Reshaping an antibody interface against DnaJ

Target, chaperone protein DnaJ from asterids: MGVDYYKILQVDRSAKDDDLKKAYRKLAMKWHPDKNPNNKKEAEAKFKQISEAYDVLSDPQRGRFMISSARKV

Starting antibody Fv: VH: EVKLEESGGGLVQAGGSMKLSCVASGFTFSDYFMNWVRQSPEKGLEWVAEIWGKHVSYATHYAESVKGRFSISRDDSRSTVYLQMNNLRAEDTGIYYCTRSGEYGYDGMDYWGQGTSVTVSS VL: DIVLTQSPASLAVSPGQRATISCRPSESFPPDESDFLNWFQQKPGQPPKLLIYAASDRASGVPARFTGSGSGTDFSLNIHPMEEDDIAMYFCQQSLSDPFTFGGGTKLEIK

Co-folded model of the target and the binder:
Amino acid sequence: MGVDYYKILQVDRSAKDDDLKKAYRKLAMKWHPDKNPNNKKEAEAKFKQISEAYDVLSDPQRGRFMISSARKV
Amino acid sequence: EVKLEESGGGLVQAGGSMKLSCVASGFTFSDYFMNWVRQSPEKGLEWVAEIWGKHVSYATHYAESVKGRFSISRDDSRSTVYLQMNNLRAEDTGIYYCTRSGEYGYDGMDYWGQGTSVTVSS
Amino acid sequence: DIVLTQSPASLAVSPGQRATISCRPSESFPPDESDFLNWFQQKPGQPPKLLIYAASDRASGVPARFTGSGSGTDFSLNIHPMEEDDIAMYFCQQSLSDPFTFGGGTKLEIK
């Protein structure tokens, strides 16, 4: 099993494009450097994680691949 | 210093096409989301389109009133965002602003250009 | 679409006094999503300028006399003390749901 991108974005596995976009925006605001002044490096790392999760799940080919791979397990 | 400079506006006949450009400087362009927002006396401020950054595969989003007619794109090597406008209507008349959203898609349109005027004549 | 209703449409305030502008979304913002409400100032012949983001955070260079607050269906911009330089149109804006929408604006004048 690889990284669970649905868990990173805090969305259900049935999430659609609008759900993914909203989840990304919520997490981006939560980890905004101005809201995390004592944790800027951690906030930047979180941005990288949520950006990767969004990028993978919003790509129809990558999203279908992750679902298909989960079914085999 | 962050700068955004729009160009390409002018007078166009209804049903016509026009392409707007916005040249950016003073920030790492490829990491920012870019927007087009228009303003008219009748409708006020209206968000038109958004293009996300490289780190999220340049995802695009459109207001329903322009979907299928307008296309947002960007060229990070030129630090430029574009708006291709097709099948223009009178209600598309207004001042078109280029704006950026905060780093990594933070909410808030923190910098705006001066705008370019678009007039669609019937 | 989320409609943002601003009130009043026009407001005249004496210098040194308090100006309060209301923004009421057509849908309640959940508590963890109230940070998707912003305020802009627009002076004649200029583009909008970001004043407040995340409901209450001042943008860079914005004086402390500008204060944003609120949640749910009730957001406000407070200007105290009112100064002549604050004559402008003021707009709230939401980025909670697509399409992003703006309020109809409030014209602030000197009384």
């Amino acid at each position: 099993m690889g990284v669970d991108y649905y868990k990173i974005l805090q969305v259900d596995r049935s999430a659609k494009d609008d759900d993914l976009k909203k989840a990304y925006r919520k997490l981006a605001m939560k980890w905004h450097p101005d809201k995390n002044p004592n944790n800027k490096k951690e906030a930047e790392a979180k941005f990288k994680q949520i950006s990767e999760a969004y990028d993978v799940l919003s790509d129809p080919q990558r999203g279908r691949f992750m679902i298909s791979s989960a079914r085999k397990v | 210093e962050v700068k955004l400079e729009e160009s390409g506006g002018g007078l166009v006949q209804a049903g016509g096409s026009m392409k707007l450009s916005c040249v950016a400087s003073g920030f790492t362009f490829s990491d920012y989301f870019m927007n087009w927002v228009r303003q008219s006396p009748e409708k006020g401020l209206e968000w038109v389109a958004e293009i996300w950054g490289k780190h999220v595969s340049y995802a695009t989003h459109y207001a329903e009133s322009v979907k299928g007619r307008f296309s947002i794109s960007r060229d990070d090597s030129r630090s430029t965002v574009y708006l291709q406008m097709n099948n223009l209507r009178a209600e598309d008349t207004g001042i078109y602003y280029c704006t950026r959203s905060g780093e990594y898609g933070y909410d808030g349109m923190d910098y705006w250009g001066q705008g370019t005027s678009v007039t669609v004549s019937s | 679409d989320i409609v943002l209703t601003q009130s009043p449409a026009s407001l005249a305030v004496s210098p040194g006094q308090r100006a309060t502008i209301s923004c009421r979304p057509s849908e309640s913002f959940p508590p963890d999503e109230s940070d998707f409400l912003n305020w802009f100032q627009q002076k004649p012949g200029q583009p909008p300028k970001l004043l407040i983001y995340a409901a209450s955070d001042r943008a860079s260079g914005v004086p402390a006399r500008f204060t944003g607050s609120g949640s749910g269906t009730d957001f406000s911009l407070n200007i105290h003390p009112m100064e002549e330089d604050d004559i402008a149109m003021y707009f709230c804006q939401q980025s909670l749901s697509d399409p992003f929408t703006f309020g109809g604006g409030t014209k602030l004048e000197i009384k």

The site is mostly helical. One side offers the positive charges of K21, K22, R25, K26 and K35, while Y24, A28, M29, H32, F47 and Y54 offer surfaces for packing. Numbering is sequential along each chain. Antibody residues are marked heavy or light, and unmarked residues belong to the target.

All structures and binding effects here are computed, not measured. Each design modifies the reference, the best design so far, beginning with the starting antibody.

1. Heavy F33I, heavy D107E and light F100L alter residues that pack on Y24, graze M29 and pack on R25, respectively. The design ranks worse. Neither new heavy residue keeps a steady contact, and light L100 only brushes R25. Losing two aromatic faces may be the cost, though the changes are not separated.

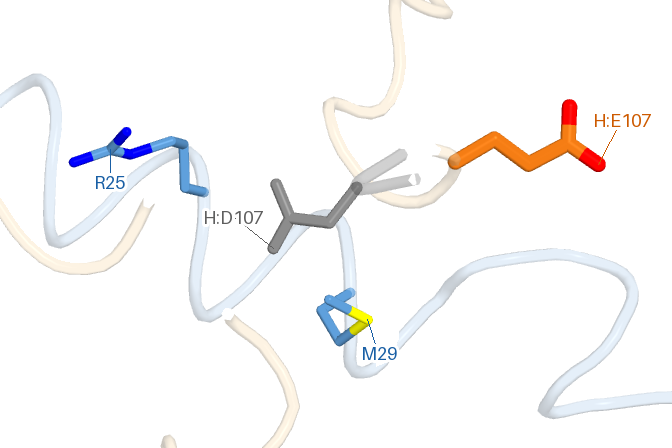
Heavy D107E near target R25 and M29, with the old side chain gray, the new one orange and target residues blue. The close-ups each come from a single predicted structure, whose polar contacts are dashed; a bond that most other predictions lack is treated as absent in the text.

2. Heavy V56F enlarges a side chain lying against Y24, S51 and Y54. This is predicted to diminish binding. The ring reaches the same three residues, while neighboring heavy H55 loses its hydrogen bond to Y24. The extra bulk seems to disturb the loop without finding a new partner.

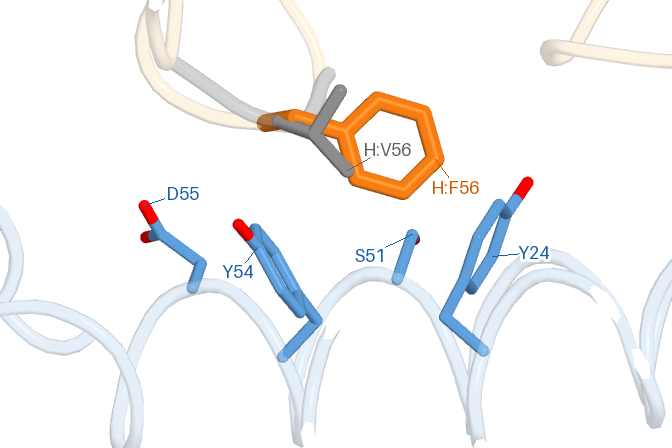
Heavy V56F with target Y24, S51, Y54 and D55.

3. Heavy V56F now comes with heavy Y104W and light A54W. Heavy Y104 packs on F47, and light A54 scarcely reaches K35. The combination is predicted to boost binding and becomes the reference. Heavy W104 packs on A28, W31, H32, P33, F47 and I50 and makes a backbone hydrogen bond to Y24. Light W54 covers M29, H32, D34 and K35, while heavy F56 trades Y54 for F47. Since heavy V56F alone ranks worse, the broad tryptophan rings probably supply the gain, though their shares are unknown.

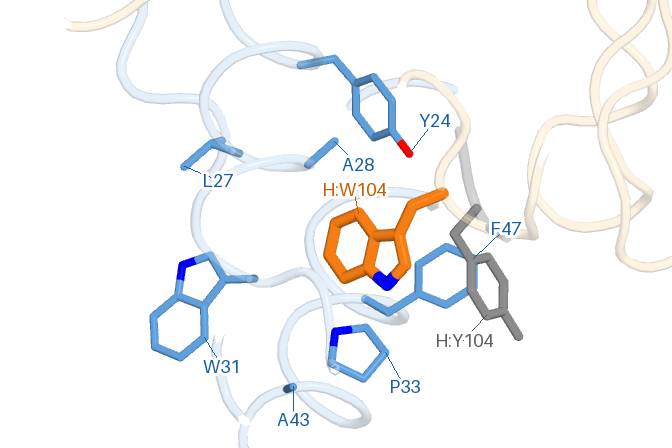
Heavy Y104W among target Y24, A28, W31, P33 and F47.

4. Heavy D107T replaces an aspartate that now packs on H32 and hydrogen-bonds to it. The predicted effect is strongly negative. Threonine makes no steady contact, and light W54 loses touch with D34. The carboxylate likely anchors the loop to the histidine in a way that a small neutral side chain cannot.

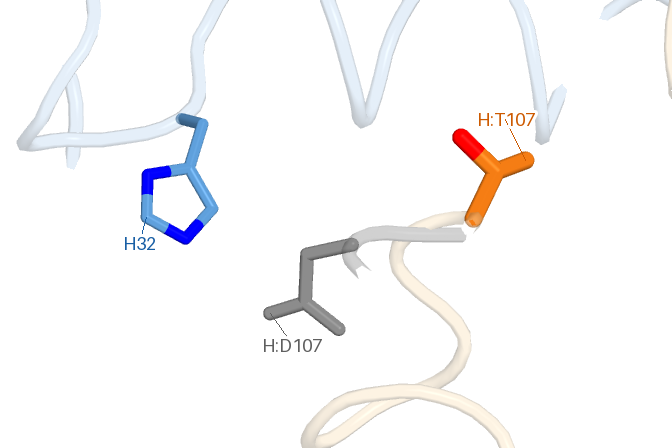
Heavy D107T beside target H32.

5. Heavy E103D, light E33D and light S95T are chemically conservative. Heavy E103 packs on F47, light E33 forms salt bridges with R25 and K26, and light S95 skims R25. Together they rank far worse. Heavy D103 hardly reaches F47, and light D33 keeps only K26, although light T95 gains hydrogen bonds to R25. Aspartate preserves charge but is one carbon shorter, so reach may be what is missing.

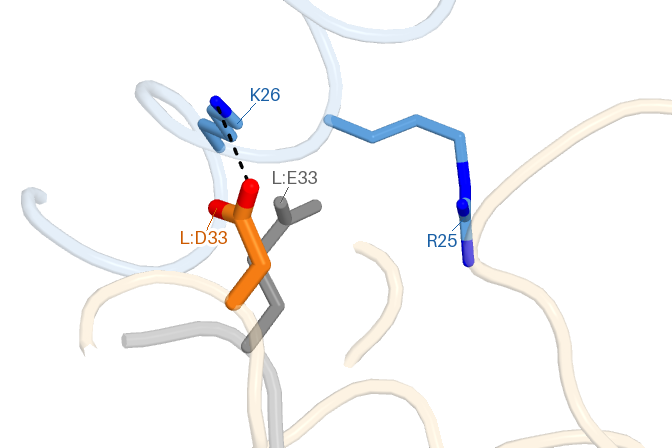
Light E33D with target R25 and K26.

6. Heavy W52L, heavy Y106D and light D35W are tried together. Heavy W52 lies against K21, Y24 and Y54, and heavy Y106 against Y24 and R25. Light D35 touches M29 and pairs with K35. The set is predicted to weaken binding greatly. No reliable pose emerges, so new contacts cannot be read. Giving up two aromatic rings and a salt bridge at once is a plausible cause.

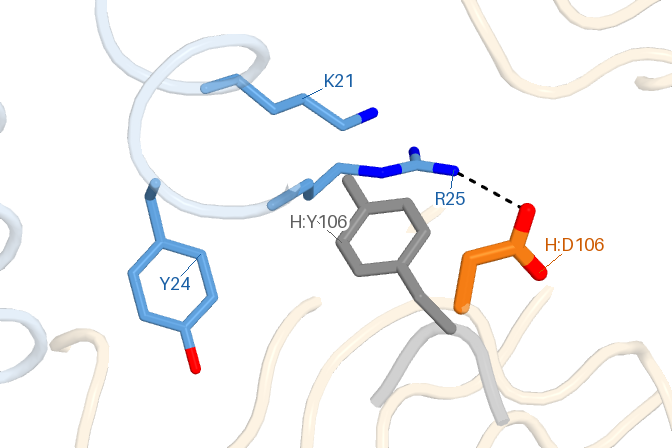
Heavy Y106D with target K21, Y24 and R25.

7. Heavy Y106Q, heavy D107F and light W54P replace the tyrosine on Y24 and R25, the aspartate on H32 and the tryptophan spanning M29 to K35. The predicted effect is negative. The antibody shifts, putting heavy Q106 on H32 and heavy F107 on R25, while light P54 holds no steady contact. Heavy E50 switches its salt bridge from K21 to R25. The new pairings apparently fail to repay the lost ones.

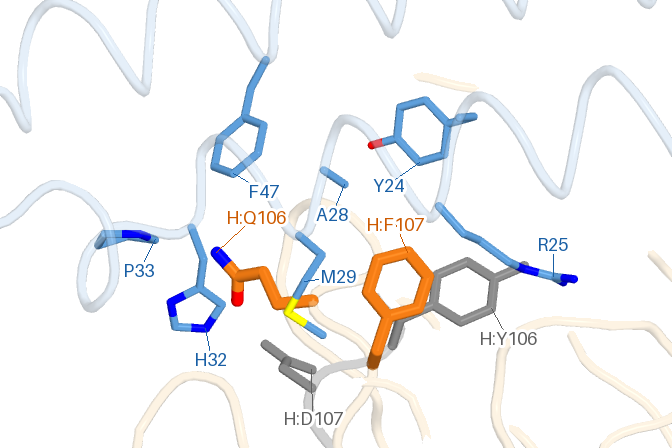
Heavy Y106Q and heavy D107F near target Y24, R25, M29 and H32.

8. Heavy Y106N, on its own, swaps the ring on Y24 and R25 for a small amide. It is predicted to be beneficial and is carried forward as the reference. Asparagine hydrogen-bonds to the backbone of A28 and packs on M29. Heavy G105 and light S95 gain hydrogen bonds to R25, while light L96 loses one. A compact polar group may let the loops settle around that arginine. Aspartate and glutamine appear here only alongside other changes, so their own merits are unknown.

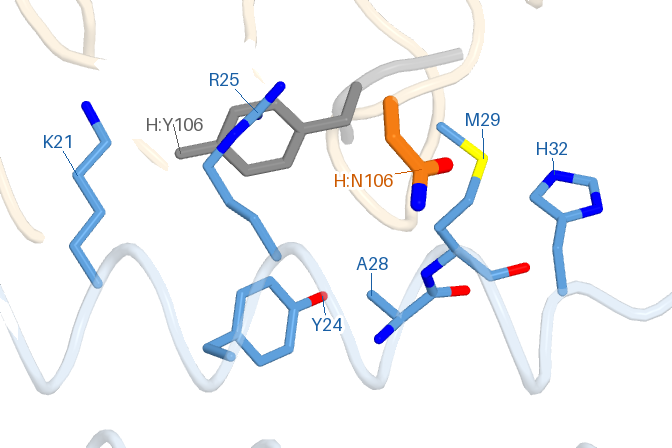
Heavy Y106N with target Y24, R25, A28 and M29.

9. Heavy E50K reverses the charge of a residue that forms a salt bridge with K21. The change is predicted to be highly deleterious, and the complex has no dependable pose. A lysine facing K21, with R25 nearby, probably turns attraction into repulsion.

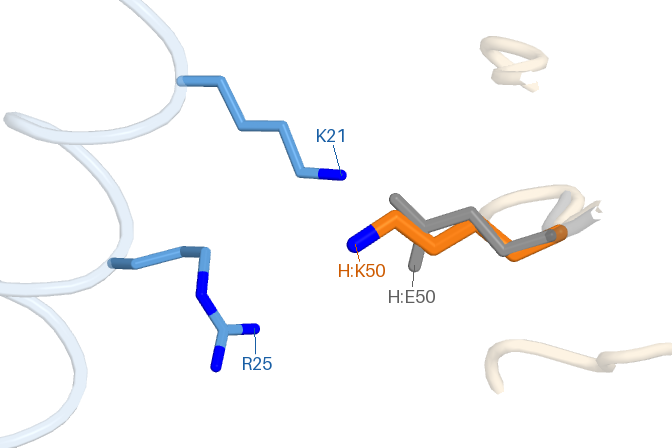
Heavy E50K laid onto the reference pose, near target K21 and R25.

10. Heavy F56E, light L96D and light S97A alter the ring on Y24, F47 and S51 and two residues that just brush K22. This design ranks far worse, and its placement on the target is uncertain. Burying a charge against aromatic rings could be costly, but the light changes may also contribute.

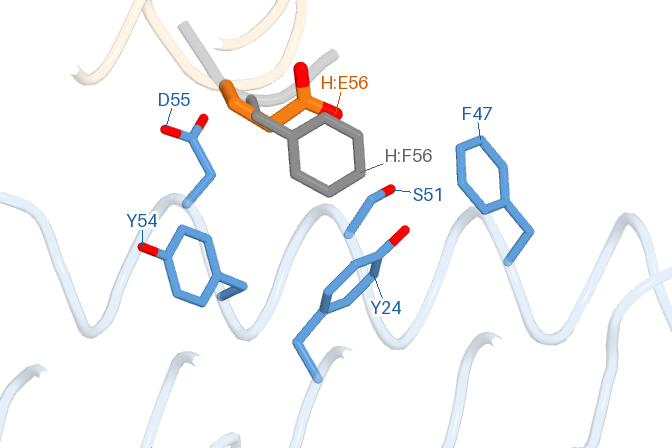
Heavy F56E laid onto the reference pose, near target Y24, F47 and S51.

11. Heavy F56W enlarges that same ring, alongside light L96Q and light D98Q. Light L96 grazes K22, and light D98 packs on K21 and pairs with its charge. The trio is predicted to diminish binding sharply. With no trustworthy pose to inspect, crowding at heavy 56 and the lost salt bridge both remain candidates.

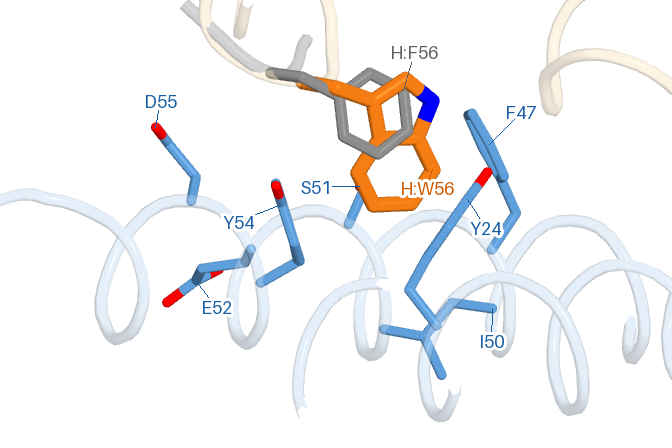
Heavy F56W laid onto the reference pose, near target Y24, F47, S51 and Y54.

12. Heavy F56V and light W54A restore starting residues, joined by heavy E103P. The two rings cover the Y24 and M29 patches, respectively, while heavy E103 now only skims F47. The predicted effect is large and negative. Heavy V56 returns to Y54 in place of F47, light A54 merely grazes K35, and heavy P103 stays marginal. Lost packing probably matters, though proline may also distort its loop.

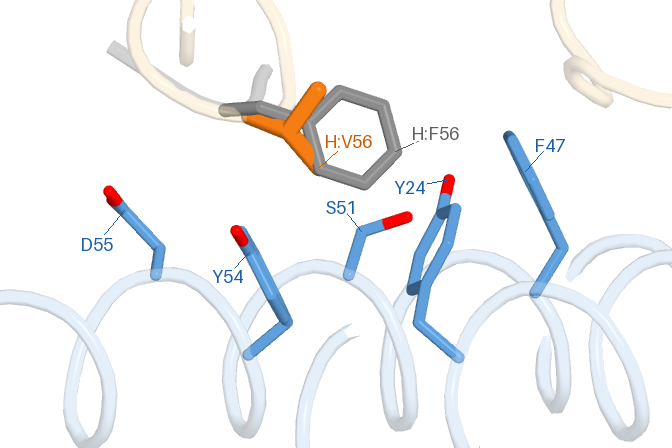
Heavy F56V with target Y24, F47, S51 and Y54.

13. Heavy E103L, light D32Y and light E33Q remove three acids. The first lightly touches F47, and the other two form salt bridges with K26. The result ranks much worse and yields no credible pose. Stripping negative charge from an antibody facing so basic a surface is a likely explanation.

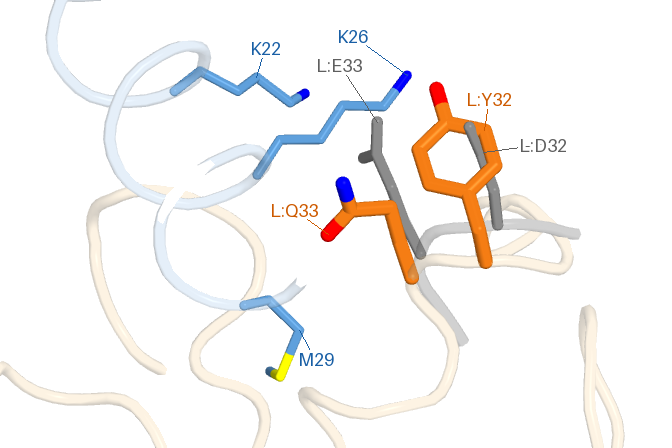
Light E33Q and light D32Y laid onto the reference pose, near target K22, K26 and M29.

14. Heavy W52Y, heavy W104T and light W54Q replace three tryptophans, which rest on K21, Y24 and Y54, on A28, H32, P33 and F47, and on the stretch from M29 to K35. This is predicted to weaken binding severely, and no convincing pose is found. The smaller side chains presumably cover too little surface, though no single one can be blamed.

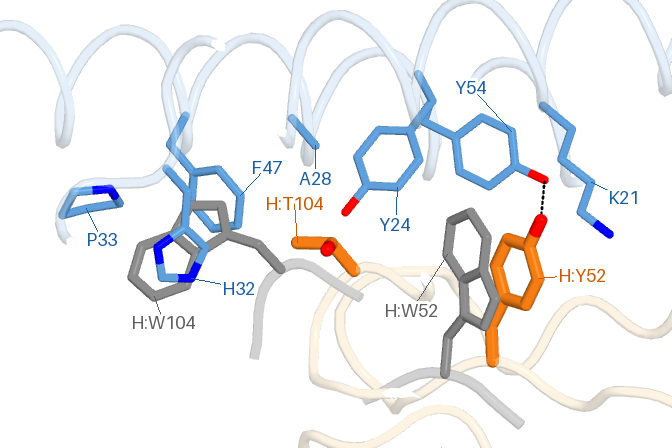
Heavy W104T and heavy W52Y with target K21, Y24, A28, H32, F47 and Y54.

15. Light W54Y alone trims the ring that lies on M29, H32, D34 and K35. It is predicted to be strongly deleterious. Tyrosine keeps M29 and K35 but loses H32 and D34. Being aromatic is apparently not enough here, and the breadth of tryptophan's fused rings seems to matter.

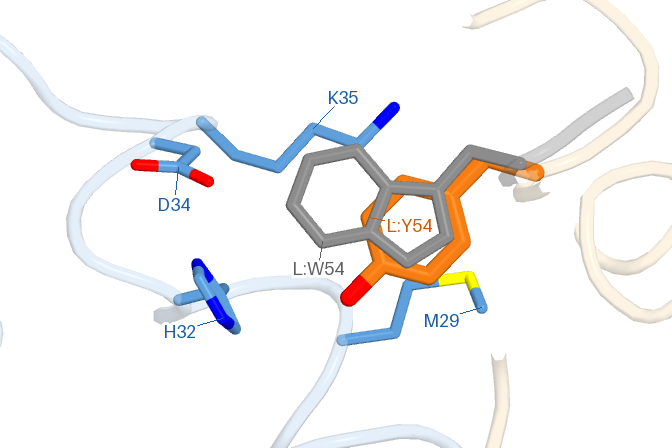
Light W54Y with target M29, H32, D34 and K35.

Design 8 is the best overall, carrying heavy V56F, heavy Y104W, heavy Y106N and light A54W. It ranks far better than the start, and its predicted interface is moderately confident.

Final antibody: VH: EVKLEESGGGLVQAGGSMKLSCVASGFTFSDYFMNWVRQSPEKGLEWVAEIWGKHFSYATHYAESVKGRFSISRDDSRSTVYLQMNNLRAEDTGIYYCTRSGEWGNDGMDYWGQGTSVTVSS VL: DIVLTQSPASLAVSPGQRATISCRPSESFPPDESDFLNWFQQKPGQPPKLLIYWASDRASGVPARFTGSGSGTDFSLNIHPMEEDDIAMYFCQQSLSDPFTFGGGTKLEIK

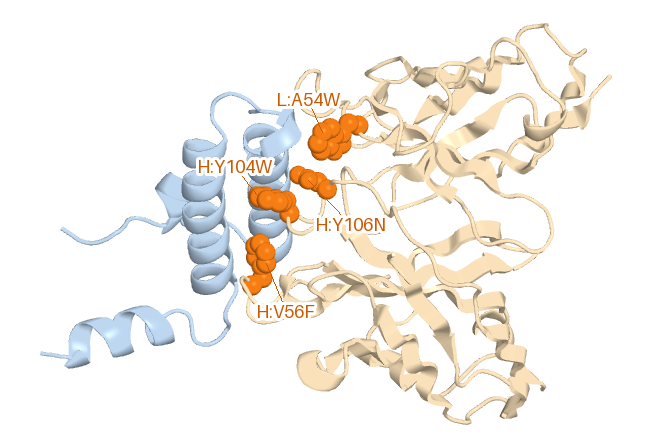
The final complex, with the target pale blue, the antibody pale orange and side chains that differ from the start as orange spheres.

The predictions favor broad rings on this target's packing surfaces: tryptophan at light 54 across M29, H32, D34 and K35, at heavy 104 against A28, H32, P33 and F47, and at heavy 52 against K21, Y24 and Y54. Phenylalanine at heavy 56 is favored only in the company of the added tryptophans. Heavy 106 suits a small amide that reaches the A28 backbone, and heavy 107 an aspartate for H32.

They also favor acids facing the lysines: heavy E50 and light D98 at K21, light D32 and E33 at K26, and light D35 at K35. Single changes give the firmest evidence for light W54 and heavy E50, N106 and D107, while support for the rest comes from grouped changes and modelled contacts. The things to avoid are positive charge opposite K21, shortening or neutralizing the interface acids, and shrinking the tryptophans.